# Reading a Nanobody Interface, One Substitution at a Time

The target is a lipocalin-like domain-containing protein from Reichenbachiella.

Target sequence: MKKIYLTSLIIIAGLAFYACNSSNENTSKVSESLVGDWKVQWITYPDQSAPSNDSINYTMNGEMNILGNGKITINAFGYKNCIFGTDTLIHTLNWEVPSDTILNLTNDGDKYGIPYTIIELAENKVKLQLVEDVYLFLTK

Starting binder, a nanobody, with residues numbered sequentially along the chain: EVQLVESGGGQVETGGSLRLSCQASGSISSFKFMAWFRQRPGKEREFVATIFMQSDYTTYGSSVKGRFTISRDNAKSTVYLQMNSLKPEDTAVYYCYAQKFVDFSWGQGTQVTVSS

This is the structural model for those sequences.
């Protein structure tokens, strides 16, 4: 009885280890590089042909605390003419790396998340893109 | 939490047109932007079109520029995607997306099928 349980546990643990290493090695490296406390700048670039609106701030600042347990806390700083109209927004989401070029953020209960494309990934700098002209710059 | 509901999908012949609608459960004028994404068979979800709510500035993916138009009606809390000159490669599930800053919502998706 105890012998059978120990053998089964070792086999199950070994298979899980190989599956994780063989199928997710690059995404594990990406995930480890993302964990940390980041200063974040959200930057939106309008088309050059579009009229500018000086009363709307297209750049926002904040922080992202990316945790190894799959949670991310986002603090966004509001200021005059911010479209959110608050001083600080605090939001907790889930994060995952479904491929080595995607950081996906989800709300609890959502079927899908926000799929940021990872454009640059370095020790102290990450550049993300959501759609044309919407970028996030993360720095330590 | 804002709910998004897409409609207007269906089957259409090559060269035809469809208009997708995305109705929000609250005011869309407070969002930073709303967008359409699509997932074609066997592909990752990809960007289609964006409208920035404070400026009415719009952007498009290169494969749809000139054929698709994103627009909105604040009174109806609705964003539209007018799709013209449809091609078989436009066959996908189309998803509405809304960004209020760090808060976001997805719709459930609507199927568009373009037949030869």
């Amino acid at each position: 009885m105890k012998k059978i349980y120990l053998t089964s546990l070792i086999i199950i643990a070994g298979l899980a280890f190989y599956a994780c290493n063989s199928s997710n090695e690059n995404t594990s490296k990406v995930s480890e590089s993302l964990v940390g406390d980041w200063k974040v700048q959200w930057i939106t670039y309008p088309d050059q042909s579009a009229p500018s609106n000086d009363s709307i701030n297209y750049t926002m600042n904040g922080e992202m605390n990316i945790l190894g347990n799959g949670k991310i806390t986002i603090n966004a700083f509001g200021y005059k003419n911010c479209i959110f109209g608050t001083d600080t927004l605090i939001h907790t989401l889930n994060w995952e790396v479904p491929s080595d070029t995607i950081l996906n953020l989800t709300n609890d209960g959502d079927k899908y998340g926000i799929p940021y494309t990872i454009i640059e990934l370095a020790e102290n700098k990450v550049k993300l893109q959501l759609v044309e002209d919407v970028y996030l710059f993360l720095t330590k | 939490e804002v709910q998004l509901v897409e409609s207007g999908g269906g089957q259409v012949e090559t060269g035809g047109s469809l208009r997708l609608s995305c109705q929000a459960s609250g005011s869309i004028s407070s969002f930073k932007f709303m967008a359409w994404f699509r997932q074609r068979p066997g592909k990752e979800r990809e960007f289609v079109a964006t409208i920035f709510m404070q400026s009415d500035y719009t952007t498009y993916g290169s494969s749809v520029k000139g054929r698709f138009t994103i627009s909105r009606d604040n009174a109806k809390s609705t964003v539209y995607l007018q799709m013209n000159s449809l091609k078989p490669e436009d066959t996908a599930v189309y998803y509405c997306y809304a960004q209020k800053f760090v808060d976001f919502s997805w719709g459930q998706g609507t199927q568009v099928t373009v037949s030869s």

Every structure and every outcome below is a model's computed view of the interface; none of it has been measured in a laboratory.

## Round 1

What happens when methionine takes the place of Lys32 in CDR1 and aspartate takes the place of Ser55 in CDR2?

The pair is predicted to bind better than the starting design, so both substitutions carry forward into the new parent. Lys32 rests against the target's Ile83, while Met32 sits against the target's Phe84. Ser55 makes only slight contact with the target's Ile56 and Tyr58; Asp55 hydrogen-bonds to the target's Tyr45 and Tyr58. The binder also settles a little differently, and its Phe52 and Tyr57 now both touch Tyr45, although Tyr57 gives up its contacts with the target's Pro46 and Asp47. An uncharged side chain probably suits Phe84 better than lysine would, but the two changes are not separated here.

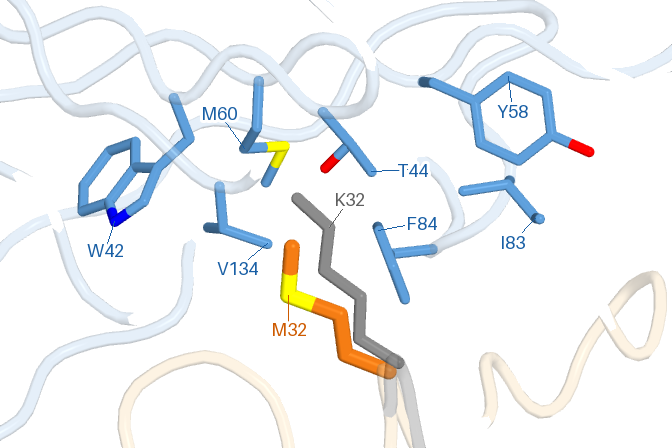
Methionine in place of Lys32, with the old side chain in gray, the new one in orange and target residues including Ile83, Phe84 and Met60 in blue. Throughout, dashed lines are the polar contacts of just the one model drawn; the text counts only contacts that most of the models share.

## Round 2

The parent now has Met32 and Asp55. How does it respond to isoleucine in place of Phe52 in CDR2, together with threonine in place of Val102 in CDR3?

Computed binding goes down, and the parent stays as it was. In the parent, Phe52 lies against the target's Thr44, Tyr45 and Val134, and Val102 nestles among the target's Ile74, Leu89 and His91. The model does not place the new interface reliably, so the contacts of Ile52 and Thr102 remain unknown. One plausible factor is that threonine brings a polar group to a largely hydrophobic patch, but the round cannot say which substitution costs more.

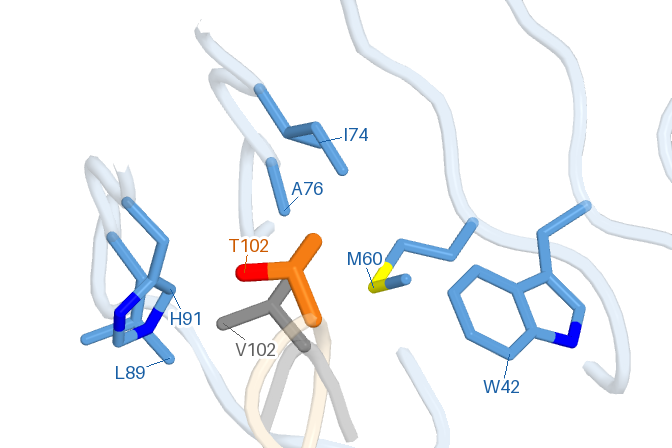
Threonine in place of Val102, shown with target residues including Ile74, Leu89 and His91.

## Round 3

Would glutamate in place of Asp55, combined with asparagine in place of Val102, help or hurt?

This pair is predicted to weaken binding, so neither substitution is kept. Glu55 has the same charge as Asp55 but loses the hydrogen bonds to the target's Tyr45 and Tyr58, touching Ile56 instead. Asn102 keeps only Leu89 of the three target residues that Val102 reaches. The pose shifts as well: the binder's Tyr95 gains a hydrogen bond to the target's Tyr112, while its Phe101 loses Ala76. Asparagine's polarity likely fits poorly beside Ile74 and Leu89, though the longer acid at position 55 may share the blame.

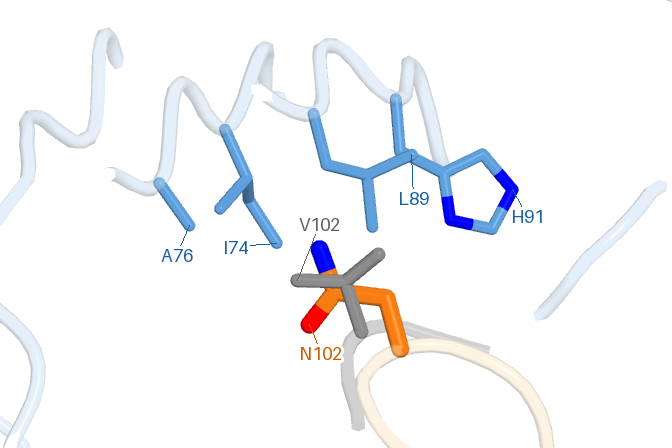
Asparagine in place of Val102, shown with the target's Ile74, Ala76, Leu89 and His91.

## Round 4

Next come aspartate in place of Phe33 in CDR1 and asparagine in place of Tyr97 in CDR3. What do they do to the parent?

Together they are expected to reduce affinity sharply, and the parent is unchanged. Phe33 packs against the target's Leu130, Val131 and Val134, an entirely hydrophobic group, and Tyr97 leans on the target's Ile114. No dependable arrangement is predicted for the replacements. A negative charge facing three hydrophobic side chains is a likely problem, but asparagine also removes an aromatic ring, and this round does not divide the loss between them.

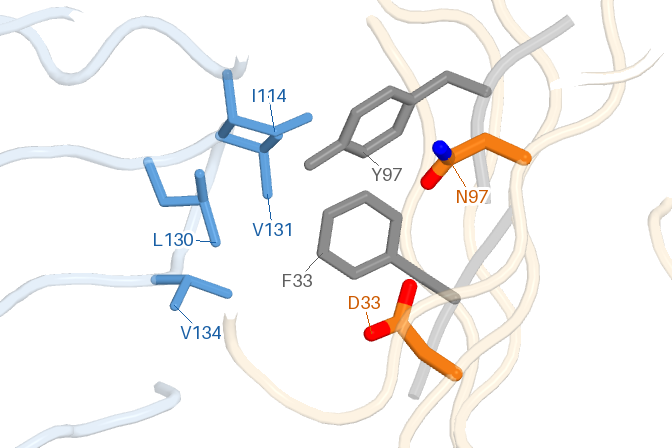
Aspartate in place of Phe33 and asparagine in place of Tyr97, shown with the target's Ile114, Leu130, Val131 and Val134.

## Round 5

Does position 33 accept a positive charge, with lysine in place of Phe33 as the only substitution?

Lysine here is predicted to bind far worse than the parent, which therefore keeps Phe33. The residue lost is the one that fills the space beside the target's Leu130, Val131 and Val134, and the model offers no trustworthy position for Lys33. Because nothing else changes, the predicted loss belongs to this position alone. The simplest inference is that a charged side chain is poorly matched to such a hydrophobic surface.

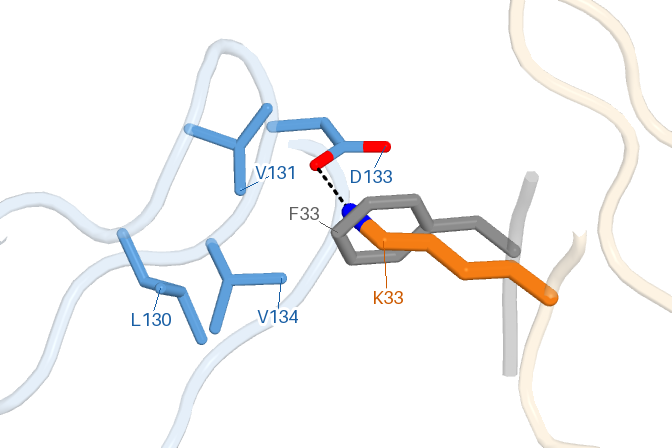
Lysine in place of Phe33, shown with the target's Leu130, Val131, Asp133 and Val134.

## Round 6

What if two aromatic residues of CDR2 both become proline, with proline in place of Phe52 and proline in place of Tyr57?

Binding is predicted to weaken greatly, and the parent stands. Phe52 touches the target's Thr44, Tyr45 and Val134. Tyr57 packs on Tyr45 and Pro51 and hydrogen-bonds to the target's Asp133. Where the prolines would sit is not predicted with confidence. Proline is smaller than either aromatic residue and has no side-chain group to replace tyrosine's hydrogen bond, which may explain the loss, but the two positions cannot be judged separately.

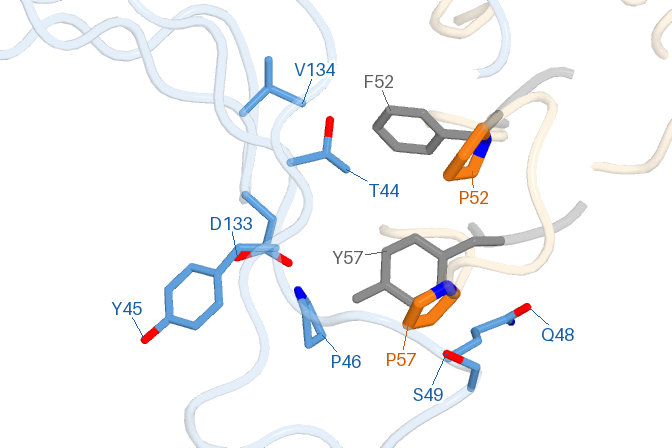
Proline in place of Phe52 and of Tyr57, shown with target residues including Thr44, Tyr45, Asp133 and Val134.

## Round 7

Can a larger aromatic residue do the job at position 97, with tryptophan in place of Tyr97?

The computed answer is worse binding, so Tyr97 remains in the parent. On local contacts alone this is surprising: Trp97 keeps the target's Ile114 and adds Leu130, and the binder's Trp106 gains Gly113. Elsewhere, though, the binder's Phe52 loses the target's Tyr45 and its Gln54 loses Ile83. Tryptophan's extra bulk may disturb the fit farther away, but the contacts do not settle the matter.

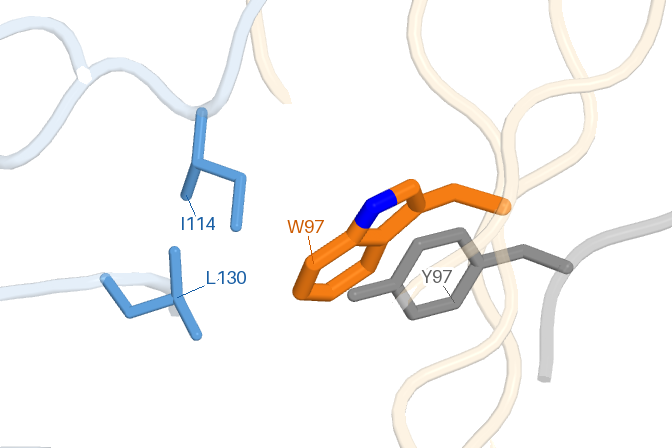
Tryptophan in place of Tyr97, shown with the target's Ile114 and Leu130.

## Round 8

How does the parent fare with glutamine in place of Tyr57 and tyrosine in place of Phe101 in CDR3?

It fares better without them: the pair is expected to reduce affinity and is dropped. Tyr57 supplies contacts with the target's Tyr45 and Pro51 plus the hydrogen bond to Asp133. Phe101 reaches into a cluster of the target's Met60, Ala76, Phe84 and Leu89. The new contacts are not resolved. Tyrosine's hydroxyl may be unwelcome in that hydrophobic cluster, yet the loss of the ring at position 57 could matter just as much.

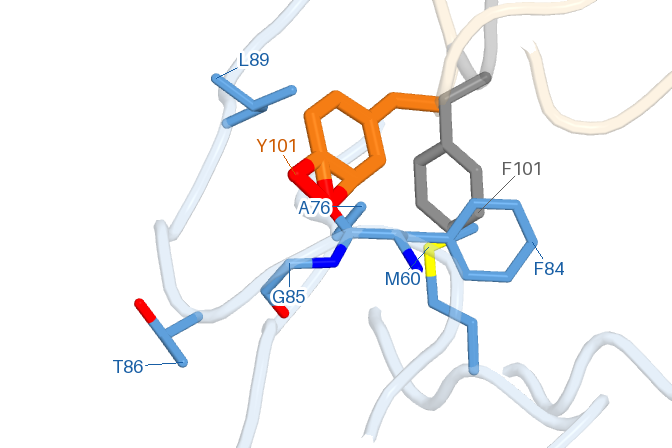
Tyrosine in place of Phe101, shown with target residues including Met60, Ala76, Phe84 and Leu89.

## Round 9

Now consider lysine in place of Thr59 in CDR2 alongside leucine in place of Phe104 in CDR3. Is the combination an improvement?

It is predicted to bind far worse, leaving the parent as it was. Thr59 sits against the target's Glu132, where a lysine might have been expected to find an opposite charge. Phe104 packs on the target's Leu93, Gly113 and Ile114, and its backbone hydrogen-bonds to Asn107. The model gives no clear view of either replacement. Leucine is hydrophobic but lacks an aromatic ring, so the ring may be what is missed; the lysine, however, cannot be cleared.

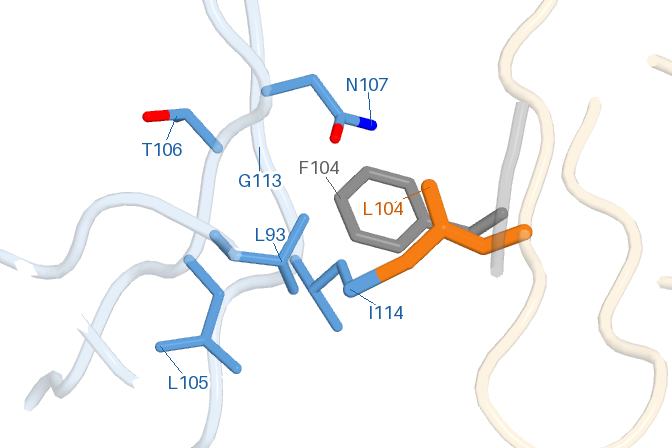
Leucine in place of Phe104, shown with target residues including Leu93, Asn107, Gly113 and Ile114.

## Round 10

What does proline in place of Phe101 do, when it is the only substitution?

Computed binding goes up by a large margin, and Pro101 joins Met32 and Asp55 in the new parent. The smaller side chain still touches the target's Met60, Phe84 and Leu89, giving up only Ala76, which the neighboring Val102 now contacts instead. In CDR2, Phe52 gains the target's Tyr58, and the backbone of Gln54 forms a hydrogen bond with the same tyrosine. Proline's smaller size may let its neighbors settle more closely, but these modest changes do not fully explain so large a predicted gain.

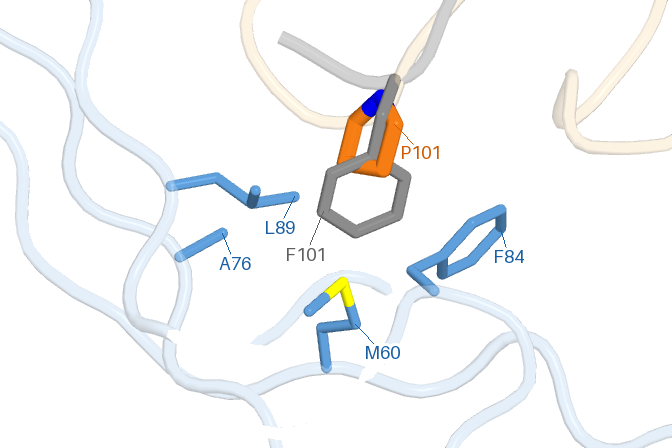
Proline in place of Phe101, shown with the target's Met60, Ala76, Phe84 and Leu89.

## Round 11

With Pro101 in place, what follows from putting arginine in place of Val102?

A steep loss: the substitution is predicted to weaken binding greatly, and Val102 stays. In this parent, Val102 packs among the target's Ile74, Ala76, Leu89, Ile90 and His91. Arg102 makes only faint contact with Ile90 and His91. The pose moves, and contacts disappear elsewhere, including that of the binder's Phe33 with Val134 and that of its Phe52 with Tyr58. A long, charged side chain is likely too large and too polar for the place valine fills.

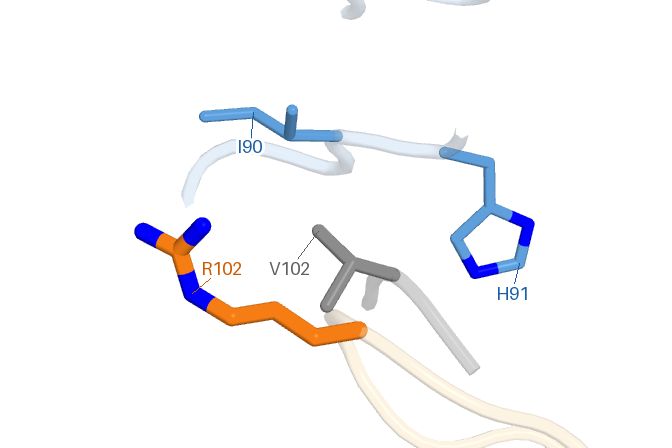
Arginine in place of Val102, with the old binder laid onto the new pose and the target's Ile90 and His91 shown.

## Round 12

If charge is left out, can a bulky residue work there, with tyrosine in place of Val102?

Again binding is predicted to be far worse, and the parent is retained. Tyr102 does find a partner, since its side chain hydrogen-bonds to the backbone of the target's Phe84, and it still packs on Leu89. It loses Ile74, Ala76, Ile90 and His91, however, and the binder's Phe33 and Gln99 both lose Leu130. Tyrosine's greater size is the likely difficulty, and one new hydrogen bond does not appear to compensate.

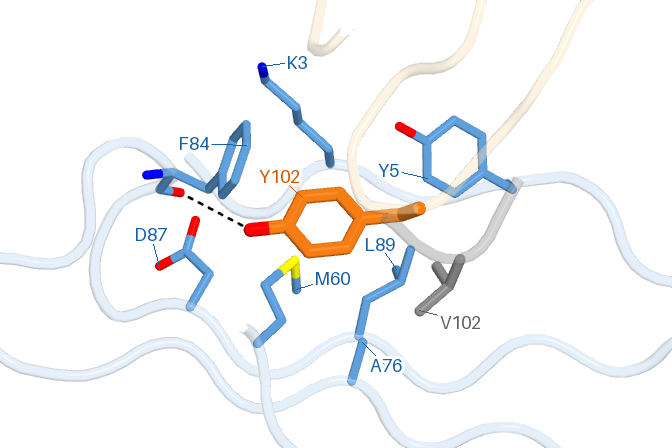
Tyrosine in place of Val102, shown with target residues including Met60, Ala76, Phe84 and Leu89.

## Round 13

Is any aromatic residue good enough at position 57, or does tryptophan in place of Tyr57 change the picture?

Tryptophan is expected to reduce affinity, so the parent keeps its tyrosine. Tyr57 touches the target's Tyr45 and Pro51 and hydrogen-bonds to Asp133; Trp57 has only a contact with Ala50 to show in their place. Nearby, the binder's Phe52 and Gln54 lose their contacts with Tyr58, and Gln54 also lets go of Ile56. The ring alone is evidently not enough in this prediction, perhaps because tryptophan is bulkier and lacks tyrosine's hydroxyl.

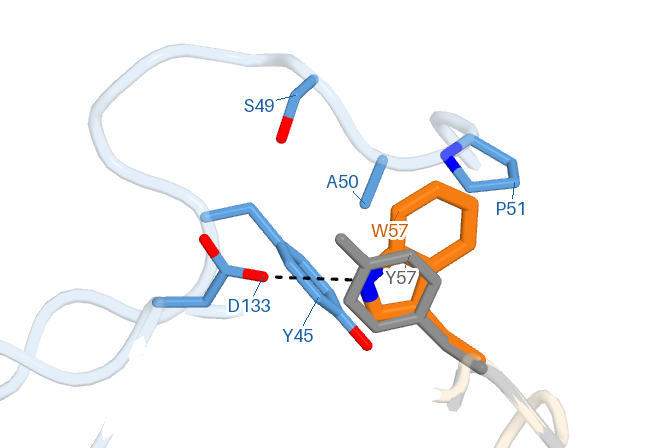
Tryptophan in place of Tyr57, shown with target residues including Tyr45, Ala50, Pro51 and Asp133.

## Round 14

Consider tryptophan in place of Phe31 in CDR1 with leucine in place of Pro101. Does the parent gain from the pair?

No; the two together are predicted to bind far worse and are set aside. Phe31 has only a marginal contact with the target's Phe84, and Trp31 has no stable one. Leu101 is well occupied, touching the target's Trp42, Met60, Ala76 and Phe84, but it loses Leu89. Farther off, Gln54 loses Ile56 and its backbone hydrogen bond to Tyr58, and Tyr97 loses Ile114. Leucine's different shape may upset the neighboring contacts, though Trp31 could contribute too.

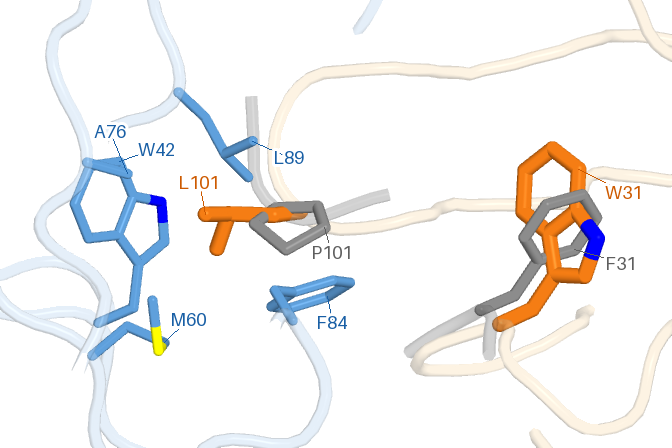
Tryptophan in place of Phe31 and leucine in place of Pro101, shown with target residues including Trp42, Met60, Phe84 and Leu89.

## Round 15

How does position 104 take to a polar side chain without a ring, with glutamine in place of Phe104?

Poorly: computed binding goes down a great deal, and Phe104 stays in the parent. Phe104 packs on the target's Leu93, Leu105, Thr106, Gly113 and Ile114, whereas Gln104 holds on to Ile114 alone. The pose shifts; the binder's Trp106 gains Pro115, but its Tyr97 loses Ile114 and its Gln54 loses Tyr58. Losing the aromatic ring is a reasonable explanation, since glutamine covers much less of this surface.

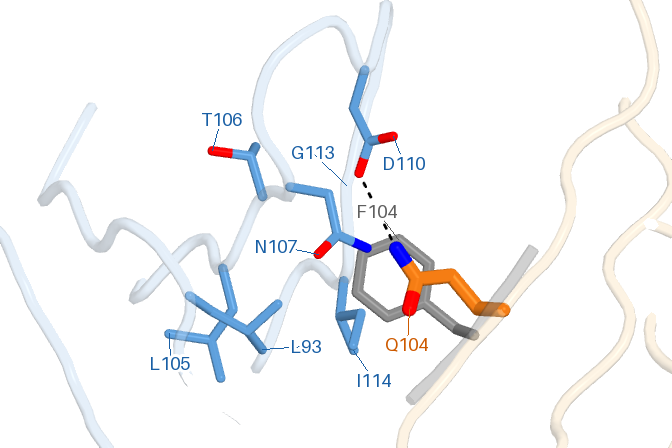
Glutamine in place of Phe104, shown with target residues including Leu93, Thr106, Gly113 and Ile114.

## Round 16

What is the effect of adding just a hydroxyl at position 33, with tyrosine in place of Phe33?

Even this small change is predicted to weaken binding severely, and the parent is untouched. Phe33 reaches the target's Leu130, Val131 and Val134; Tyr33 keeps Val131 only. The ring is still there, so the added polar group probably sits badly against this hydrophobic patch.

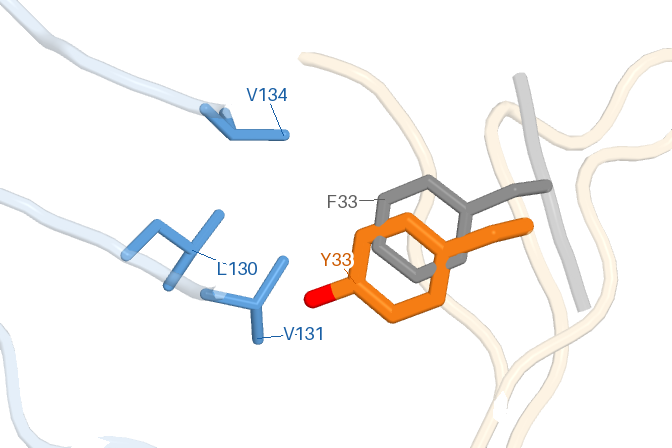
Tyrosine in place of Phe33, shown with the target's Leu130, Val131 and Val134.

## Round 17

Does the same exchange behave the same way at position 104, with tyrosine in place of Phe104?

Here tyrosine is predicted to strengthen binding, and Tyr104 enters the new parent beside Met32, Asp55 and Pro101. It keeps the target's Thr106, Gly113 and Ile114, gives up Leu93 and Leu105, and gains a contact with Asn107. Its side chain also hydrogen-bonds to Asp110 and to the backbone of Asn107. The binder's Phe37, Tyr97 and Trp106 all now touch Pro115. Polar partners within reach likely make the hydroxyl useful here.

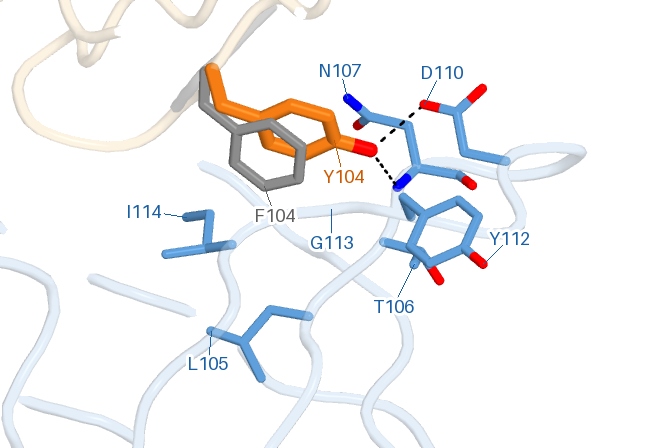
Tyrosine in place of Phe104, shown with target residues including Thr106, Asn107, Asp110 and Gly113.

## Round 18

Finally for this parent, what comes of histidine in place of Tyr97 and glycine in place of Asp103, both in CDR3?

The pair is expected to reduce affinity by a wide margin, and the parent holds. Tyr97 packs on the target's Pro115, while His97 only grazes Ile114. Asp103 hydrogen-bonds to the target's His91 and Asn107; Gly103, with no side chain to offer, has little more than a trace of contact with His91. Losing those hydrogen bonds probably matters, but the histidine may add to the damage.

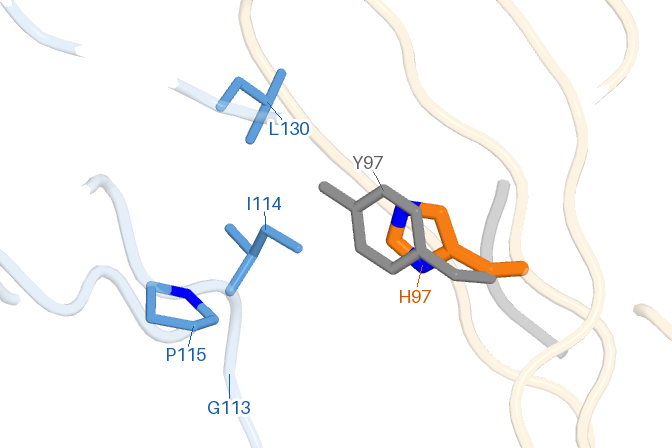
Histidine in place of Tyr97, shown with the target's Gly113, Ile114, Pro115 and Leu130.

## The best design and what the target wants

The best design is the parent from Round 17, with Met32, Asp55, Pro101 and Tyr104, and it is predicted to bind far better than the starting binder.

Best binder sequence: EVQLVESGGGQVETGGSLRLSCQASGSISSFMFMAWFRQRPGKEREFVATIFMQDDYTTYGSSVKGRFTISRDNAKSTVYLQMNSLKPEDTAVYYCYAQKPVDYSWGQGTQVTVSS

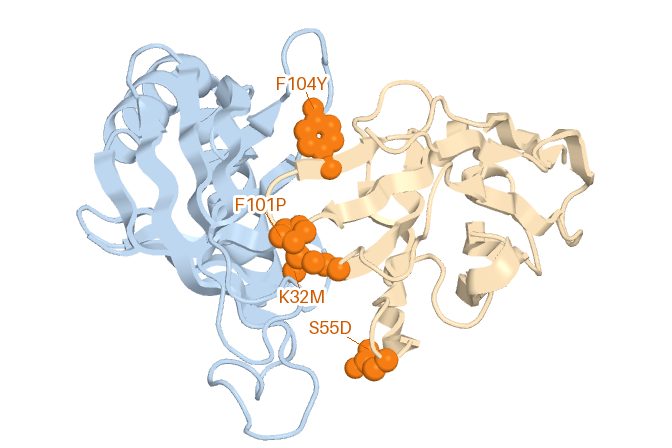
The whole final complex, with the target in pale blue, the binder in pale orange and the side chains that differ from the start as orange spheres.

The predictions favor a hydrophobic core with polar contacts at chosen points. Position 33 wants phenylalanine against Leu130, Val131 and Val134: lysine and tyrosine each fail alone, and aspartate fails in a pair. Position 102 wants a small hydrophobic residue, and valine outperforms arginine and tyrosine alone, and threonine and asparagine in pairs.

Position 104 favors an aromatic ring, best with a hydroxyl that can reach Asp110 and Asn107; glutamine is poor, and leucine is doubtful because it came with another change. At position 101 proline is clearly preferred to phenylalanine, while tyrosine and leucine were seen only in losing pairs.

Tyrosine is the safest choice at 57, where it can bond to Asp133, and at 97; tryptophan is predicted to be worse at both. Evidence is thinner for Phe52, Asp55 and Asp103, whose replacements always came in pairs, and for Met32, which arrived with Asp55. Keeping them is the cautious course.

Above all, the predictions advise against charge or added polarity beside the hydrophobic patches, and against bulk where valine fits. A new contact is no guarantee of a gain, so a substitution is best judged by what the whole interface keeps.